# Side-chain substitutions in a nanobody designed against glutaredoxin

The target was a glutaredoxin from Pseudomonadota: MTRKIEVYIKPGCPFCTAAGRLLKSKGAAWTEIDIAAEPDRREEMIERSGGRRTVPQLFIGDEHVGGFDDLDALDQEGALDRMLAGD

The starting nanobody, numbered sequentially like the target, was: QVQLVESGGGLVQAGGSLRLSCAASESISSFSVMGWFRQAPGPEREFVATIFLRTGNTYYRNSVKGRFTISRDNAKNTVYLQMNNMKPEDTAVYYCAANRGGATLKAEYYQYWGQGTQVTVSS

The predicted pose of the binder on its target:
């Protein structure tokens, strides 16, 4: 059973693109939330992330992963595959 | 003010076991994540284990997976690290950490830290 993945993004964001490529390499599907197109979703991102104001911000279910550098670090430690699988 | 207090550190023979405790001064359900980090002689504090407190999901550094278990007792506001089959490489100061706003495995994003407890594994 795959977990829902949400990624807050902006157009033209290189780290948002990098995050998407990493998720795609894992066979994951995700929902993008464009905070430029929906400005009130920016405050949602800040609240859910405990104050982070930059994109990307990634969530796997209710678990905040962080930005691209956080996602990459999880992958290097081998934890990302487990988080994506939900066990 | 949030306080985290570690206990249970000490000296153990290789192959042995220790159980660390981290008591919080408030309900642990108020945090999004709690975890254990360690710092050996050398430059960096490394991730050991975390528990996401809303979901109960646990995550481990690969080198400790299968040997260490993080768990919690909400009634005692305490998180535990059961360390089995310990190796000299596990020697470090172990820190309990917690984060309220966001949940991450990176040390620099944790808001609250304990004082650390020394764990030494003799060969």
């Amino acid at each position: 059973m795959t977990r829902k993945i949400e990624v807050y993004i902006k157009p033209g964001c290189p780290f948002c693109t990098a995050a998407g490529r990493l998720l795609k390499s894992k066979g994951a599907a995700w929902t993008e939330i464009d905070i430029a197109a929906e400005p009130d979703r920016r405050e949602e991102m800040i609240e859910r992330s405990g104050g982070r104001r930059t994109v990307p911000q990634l969530f796997i279910g209710d678990e905040h992963v962080g930005g691209f550098d956080d996602l990459d670090a999880l992958d290097q430690e081998g934890a990302l595959d487990r988080m994506l699988a939900g066990d | 003010q949030v306080q985290l207090v570690e206990s249970g550190g000490g000296l153990v023979q290789a192959g042995g076991s220790l159980r660390l405790s981290c008591a919080a001064s408030e309900s642990i359900s108020s945090f999004s994540v709690m975890g254990w980090f360690r710092q050996a002689p050398g430059p960096e504090r490394e991730f050991v284990a975390t528990i996401f407190l809303r979901t109960g999901n646990t995550y481990y550094r690969n080198s400790v997976k299968g040997r260490f278990t993080i768990s919690r007792d909400n009634a005692k506001n305490t998180v535990y690290l059961q360390m089995n089959n310990m190796k000299p490489e596990d020697t470090a100061v172990y820190y309990c950490a917690a984060n309220r706003g966001g949940a991450t495995l990176k040390a620099e994003y944790y808001q609250y830290w304990g004082q650390g407890t020394q764990v030494t594994v003799s060969s």

All structures were computed, and the effect of each sequence change was judged from the predicted interface rather than measured.

## The CDR2 and CDR3 loops

Step 1, F52->P/G102->H/K106->I, came out behind the starting nanobody in the prediction. It exchanged an aromatic ring in CDR2 for proline, and a glycine and a lysine in CDR3 for histidine and isoleucine. Neither sequence could be placed reliably on the target, so no contacts explained the difference, and the start remained the current lead.

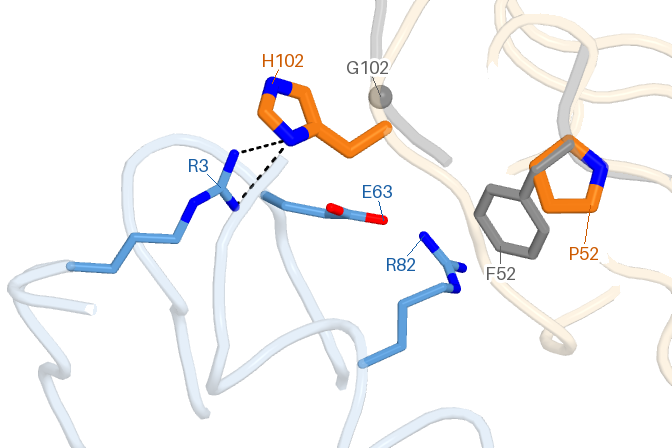
G102->H and F52->P near target R3, E63 and R82, with the old binder overlaid on the new pose, old side chains gray, new ones orange and target residues blue. These views use one predicted model apiece and draw its polar contacts as dashes; only those that persist from model to model count as bonds in the text.

Step 2, T58->A/K106->R, was expected to give a stronger binder and became the current lead. A defined binding mode emerged, with R106 of CDR3 lying against target D70, while A58 of CDR2 made no consistent contact. Arginine's broad, positively charged tip suits an aspartate, although the two substitutions were not tested separately.

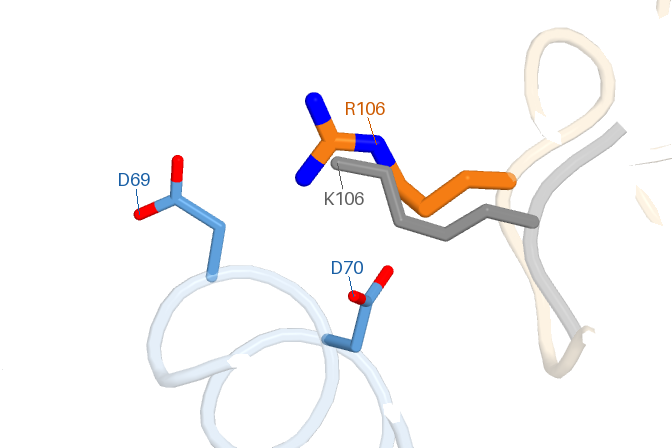
K106->R beside target D69 and D70.

With T55->R/A103->I, step 3 fell far behind in the prediction. In the current lead, binder T55 rested against target E63 and hydrogen-bonded to it, and binder A103 grazed target H64. Both replacements were bulkier, and the variant had no dependable placement, but which was responsible could not be determined.

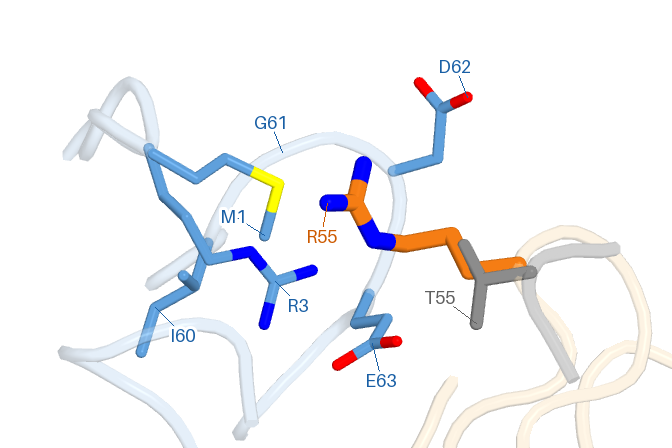
T55->R on the earlier design's pose, near target R3, D62 and E63.

## Target residues from S49 to E77

The single substitution of step 4, L105->R, made binding far less likely, by the model. This CDR3 leucine had lain against the target's helical residues A73, L74 and E77, and with arginine the model no longer settled on a complex. Although E77 offered an opposite charge, the alanine and leucine beside it probably called for a nonpolar partner.

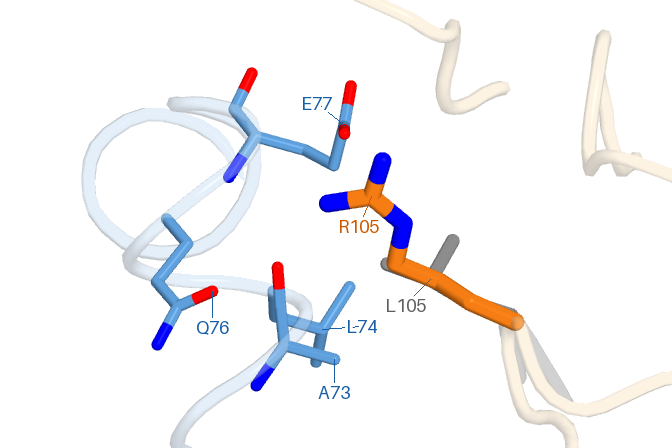
L105->R on the earlier design's pose, facing target A73, L74 and E77.

Step 5, G101->S, left the prediction essentially unchanged and was not retained. The CDR3 glycine had brushed target S49, G50 and H64, and serine still brushed the first two. Binder N62 lost its backbone hydrogen bond to target E77, and binder L105 its contact with A73. A small side chain thus seemed tolerable here but brought no advantage.

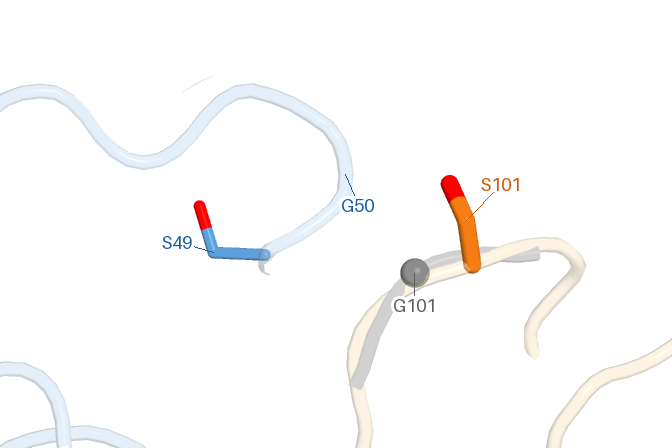
G101->S beside target S49 and G50.

## The target's strand at E63 and H64

A weaker binder was expected from step 6, F52->Y/T55->R. The ring of binder F52 had sat against target E63 and M83, with binder T55 hydrogen-bonded to that same glutamate. The pair of substitutions altered both partners of E63 and left the binding mode uncertain, and the current lead was kept.

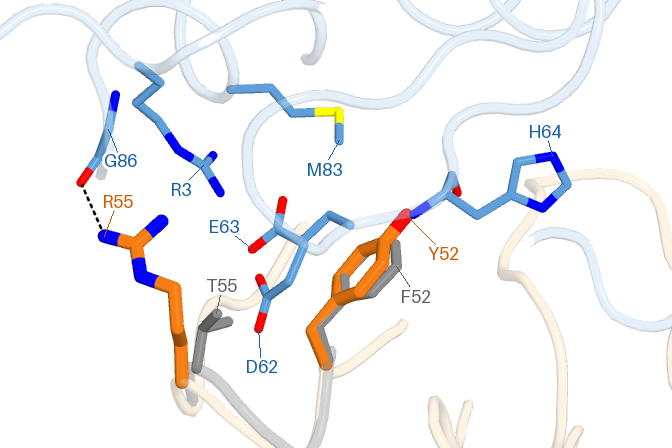
F52->Y and T55->R near target R3, E63, H64 and M83.

Step 7, S32->Q/G101->T/A103->I, also came out behind in the prediction. S32 of CDR1 had formed no lasting contact, while binder G101 and A103 had met the target only lightly, both near H64. All the new side chains were larger, and threonine and isoleucine branch close to the backbone, which may have constrained CDR3. No reliable complex was available to confirm this.

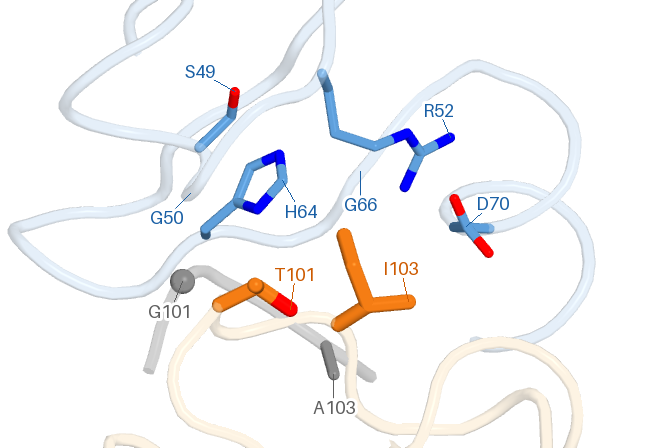
A103->I and G101->T near target S49, G50, H64 and D70.

By the model, the variant of step 8, S32->Q/T55->R/A103->I, was much less likely to bind. Like step 3, it replaced the threonine bonded to target E63 and enlarged the alanine near H64, and it too could not be positioned with confidence. Adding glutamine in CDR1 did not rescue that pair.

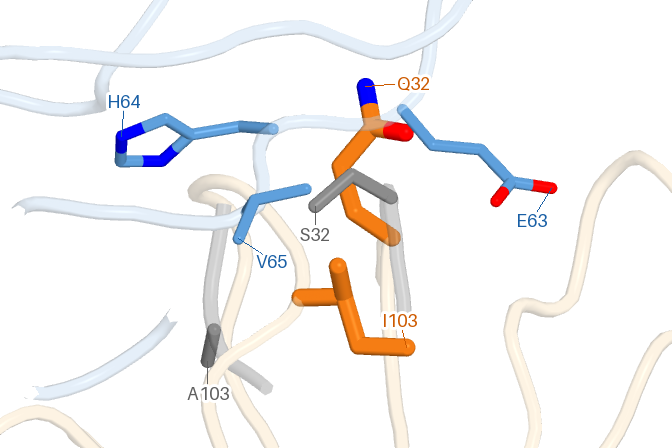
A103->I and S32->Q near target E63, H64 and V65.

Step 9, S32->Q/F52->Y/A103->I, came out ahead in the prediction and became the current lead. Binder Q32 reached where serine had not, hydrogen-bonding to the backbone of target R48 and H64. Binder Y52 preserved the ring contact with E63 and also bonded to the H64 backbone, plausibly through the hydroxyl that phenylalanine lacks. Binder I103 exchanged alanine's glancing contact for nonpolar packing against target L74 and M83. Each substitution had already appeared in a variant that fell behind, so their value evidently depended on the accompanying changes.

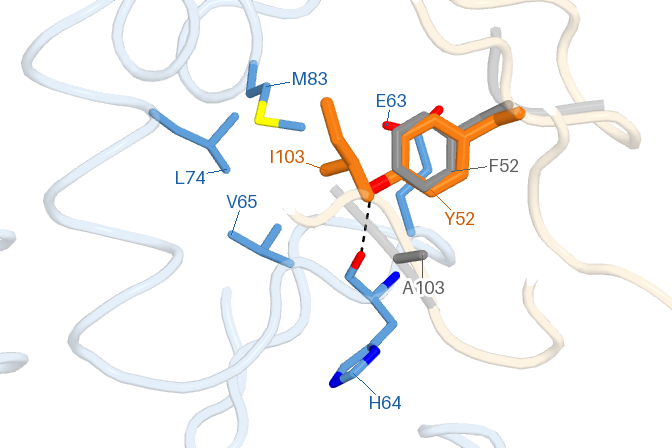
F52->Y and A103->I with target E63, H64, L74 and M83.

## Around target R52, D70 and M83

T104->L, in step 10, was expected to strengthen binding and was carried forward. The CDR3 threonine had hydrogen-bonded to target D70, whereas leucine only skimmed L74 and M83. Its neighbour I103 left L74 and gained contacts with target H64, G66 and D70. Hydrogen bonds were lost from binder Q32 to the H64 backbone and from the backbone of binder N62 to E77. The benefit may therefore have come from a better seating of the loop more than from leucine's own contacts.

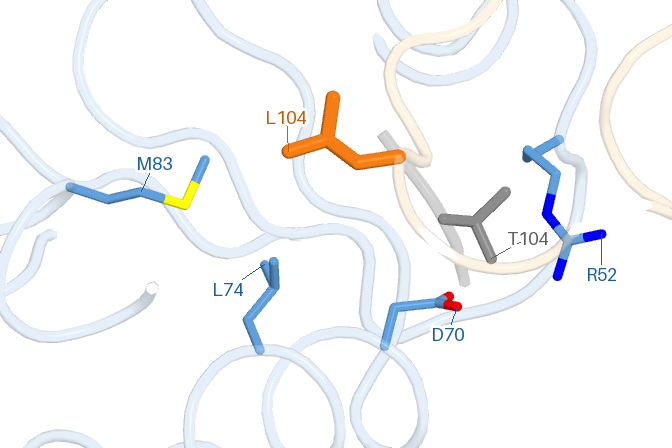
T104->L among target R52, D70, L74 and M83.

Step 11, N57->S/G102->A/I103->Y, was expected to yield a much weaker binder. In the current lead, binder N57 hydrogen-bonded to target E63, the backbone of binder G102 bonded to H64, and binder I103 nestled against target R52, H64, G66 and D70. Serine might have been too short, alanine too restrictive or tyrosine too large. The defined complex disappeared without distinguishing these possibilities.

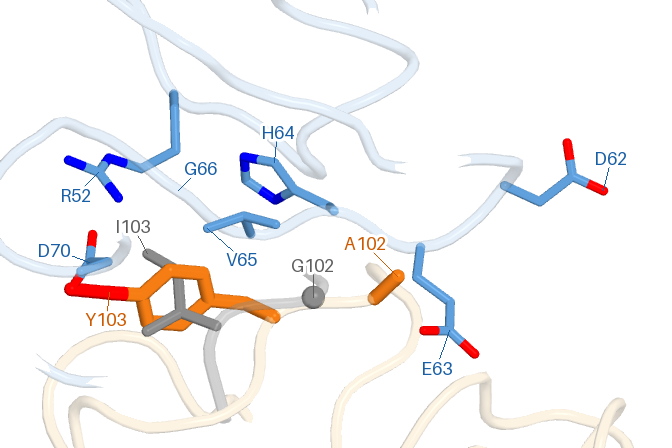
I103->Y and G102->A near target R52, H64, G66 and D70.

Step 12, Y59->R, placed the design far behind in the prediction. This CDR2 tyrosine had both hydrogen-bonded to target E63 and leaned on M83, and arginine left no trustworthy binding mode. A flexible, charged side chain was probably a poor replacement for a ring against methionine, and nearby target R82 may have repelled it.

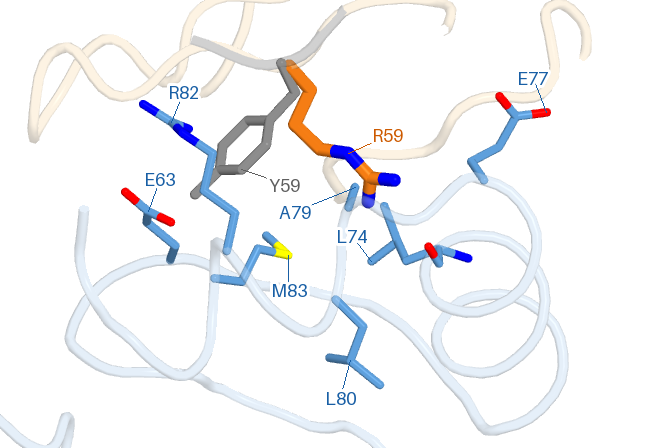
Y59->R on the earlier design's pose, near target E63, A79, R82 and M83.

The variant of step 13, Y109->V, was more likely to bind, by the model, and took over as the current lead. The CDR3 tyrosine had pressed against target R52, which the smaller valine scarcely reached, and binder R106 now lay close to that like-charged residue. Neither change explained the gain, although removing the ring may have relieved crowding.

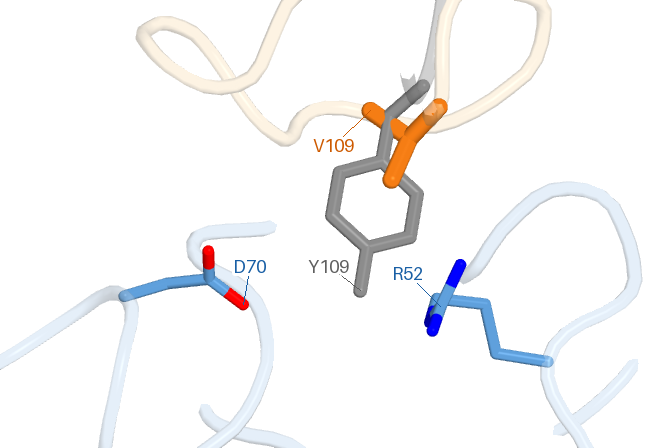
Y109->V near target R52 and D70.

## Charged residues on the target surface

Step 14, Y59->R/I103->K/V109->H, came out far behind in the prediction. Binder Y59 had been resting on target A79 and M83, I103 had occupied the surface between target R52 and D70, and V109 had grazed R52. The variant lacked a settled position on the target. Lysine near R52 may have been unfavorable, but step 12 suggested that Y59->R alone could account for the loss.

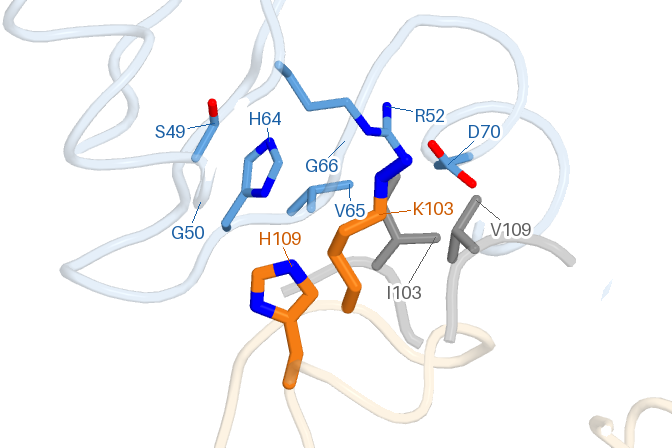
I103->K and V109->H near target R52, H64, G66 and D70.

Tested alone in step 15, T55->R made no appreciable difference to the prediction, and threonine was kept. Arginine replaced the hydrogen bond to target E63 with a salt bridge but also approached the positive charge of target R3, effects that may have cancelled. Binder R54 gained a salt bridge to target D62, and binder Q32 recovered its bond to the H64 backbone. Arginine was therefore tolerated in this background, despite its presence in the variants of steps 3, 6 and 8.

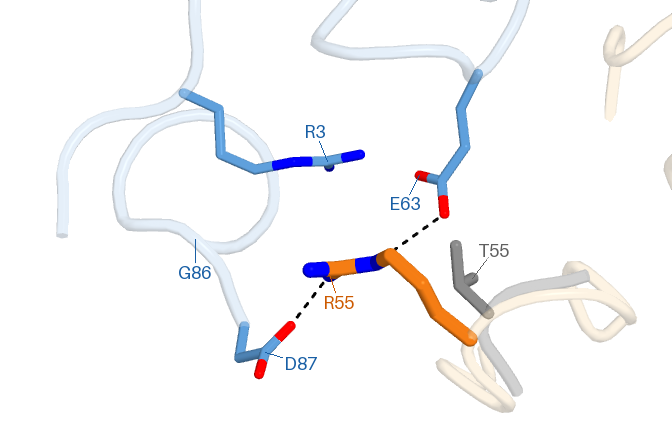
T55->R near target R3 and E63.

Binding was far less likely, by the model, after step 16, N57->K/R106->Y. Binder N57 had hydrogen-bonded to target E63, and binder R106 had formed a salt bridge with D70 despite lying near target R52. Tyrosine could not supply that charge, and lysine may have been too long for asparagine's site. The complex was no longer well defined, and the two effects could not be separated.

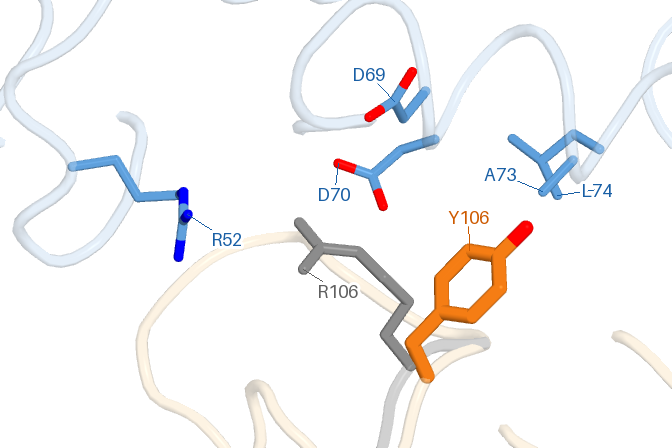
R106->Y on the earlier design's pose, near target R52, D69 and D70.

## The interface as a whole

The best design was that of step 13, which carried S32->Q/F52->Y/T58->A/A103->I/T104->L/K106->R/Y109->V. It was expected to be a much stronger binder than the start, and its interface was modelled with confidence.

Its sequence was: QVQLVESGGGLVQAGGSLRLSCAASESISSFQVMGWFRQAPGPEREFVATIYLRTGNAYYRNSVKGRFTISRDNAKNTVYLQMNNMKPEDTAVYYCAANRGGILLRAEVYQYWGQGTQVTVSS

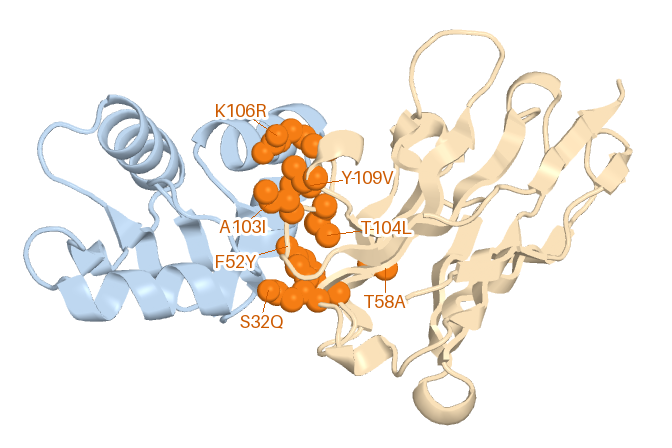
The final complex, with the target pale blue, the binder pale orange and side chains that differ from the start as orange spheres.

The predictions favored neutral hydrogen-bonding groups along the target's strand. Binder T55 and N57 engaged E63, while Y52 lay against E63 and M83 and bonded to the H64 backbone. The backbone of binder G102 also bonded to H64. Beyond the strand, binder Q32 reached the backbone of target R48, and the backbone of binder A58 bonded to target R82.

On the target's helices, the model preferred nonpolar surfaces: the ring of binder Y59 over A79 and M83, and the leucine at binder position 105 over A73 and L74. In CDR3 it also favored leucine over threonine at 104 and valine over tyrosine at 109. Isoleucine at 103, fitted against target R52, H64, G66 and D70, and arginine at 106, paired with D70, completed the interface, although neither was tested in isolation.

The clearest substitutions to avoid were arginines at binder positions 59 and 105, each of which was enough to undo the predicted complex. Changes to binder N57, G102, I103 and R106 also warranted caution, though they fell behind only in combinations. Overall, the predictions favored hydrogen bonds around target E63 and H64, a positive charge at D70, and uncharged, hydrophobic side chains over L74 and M83.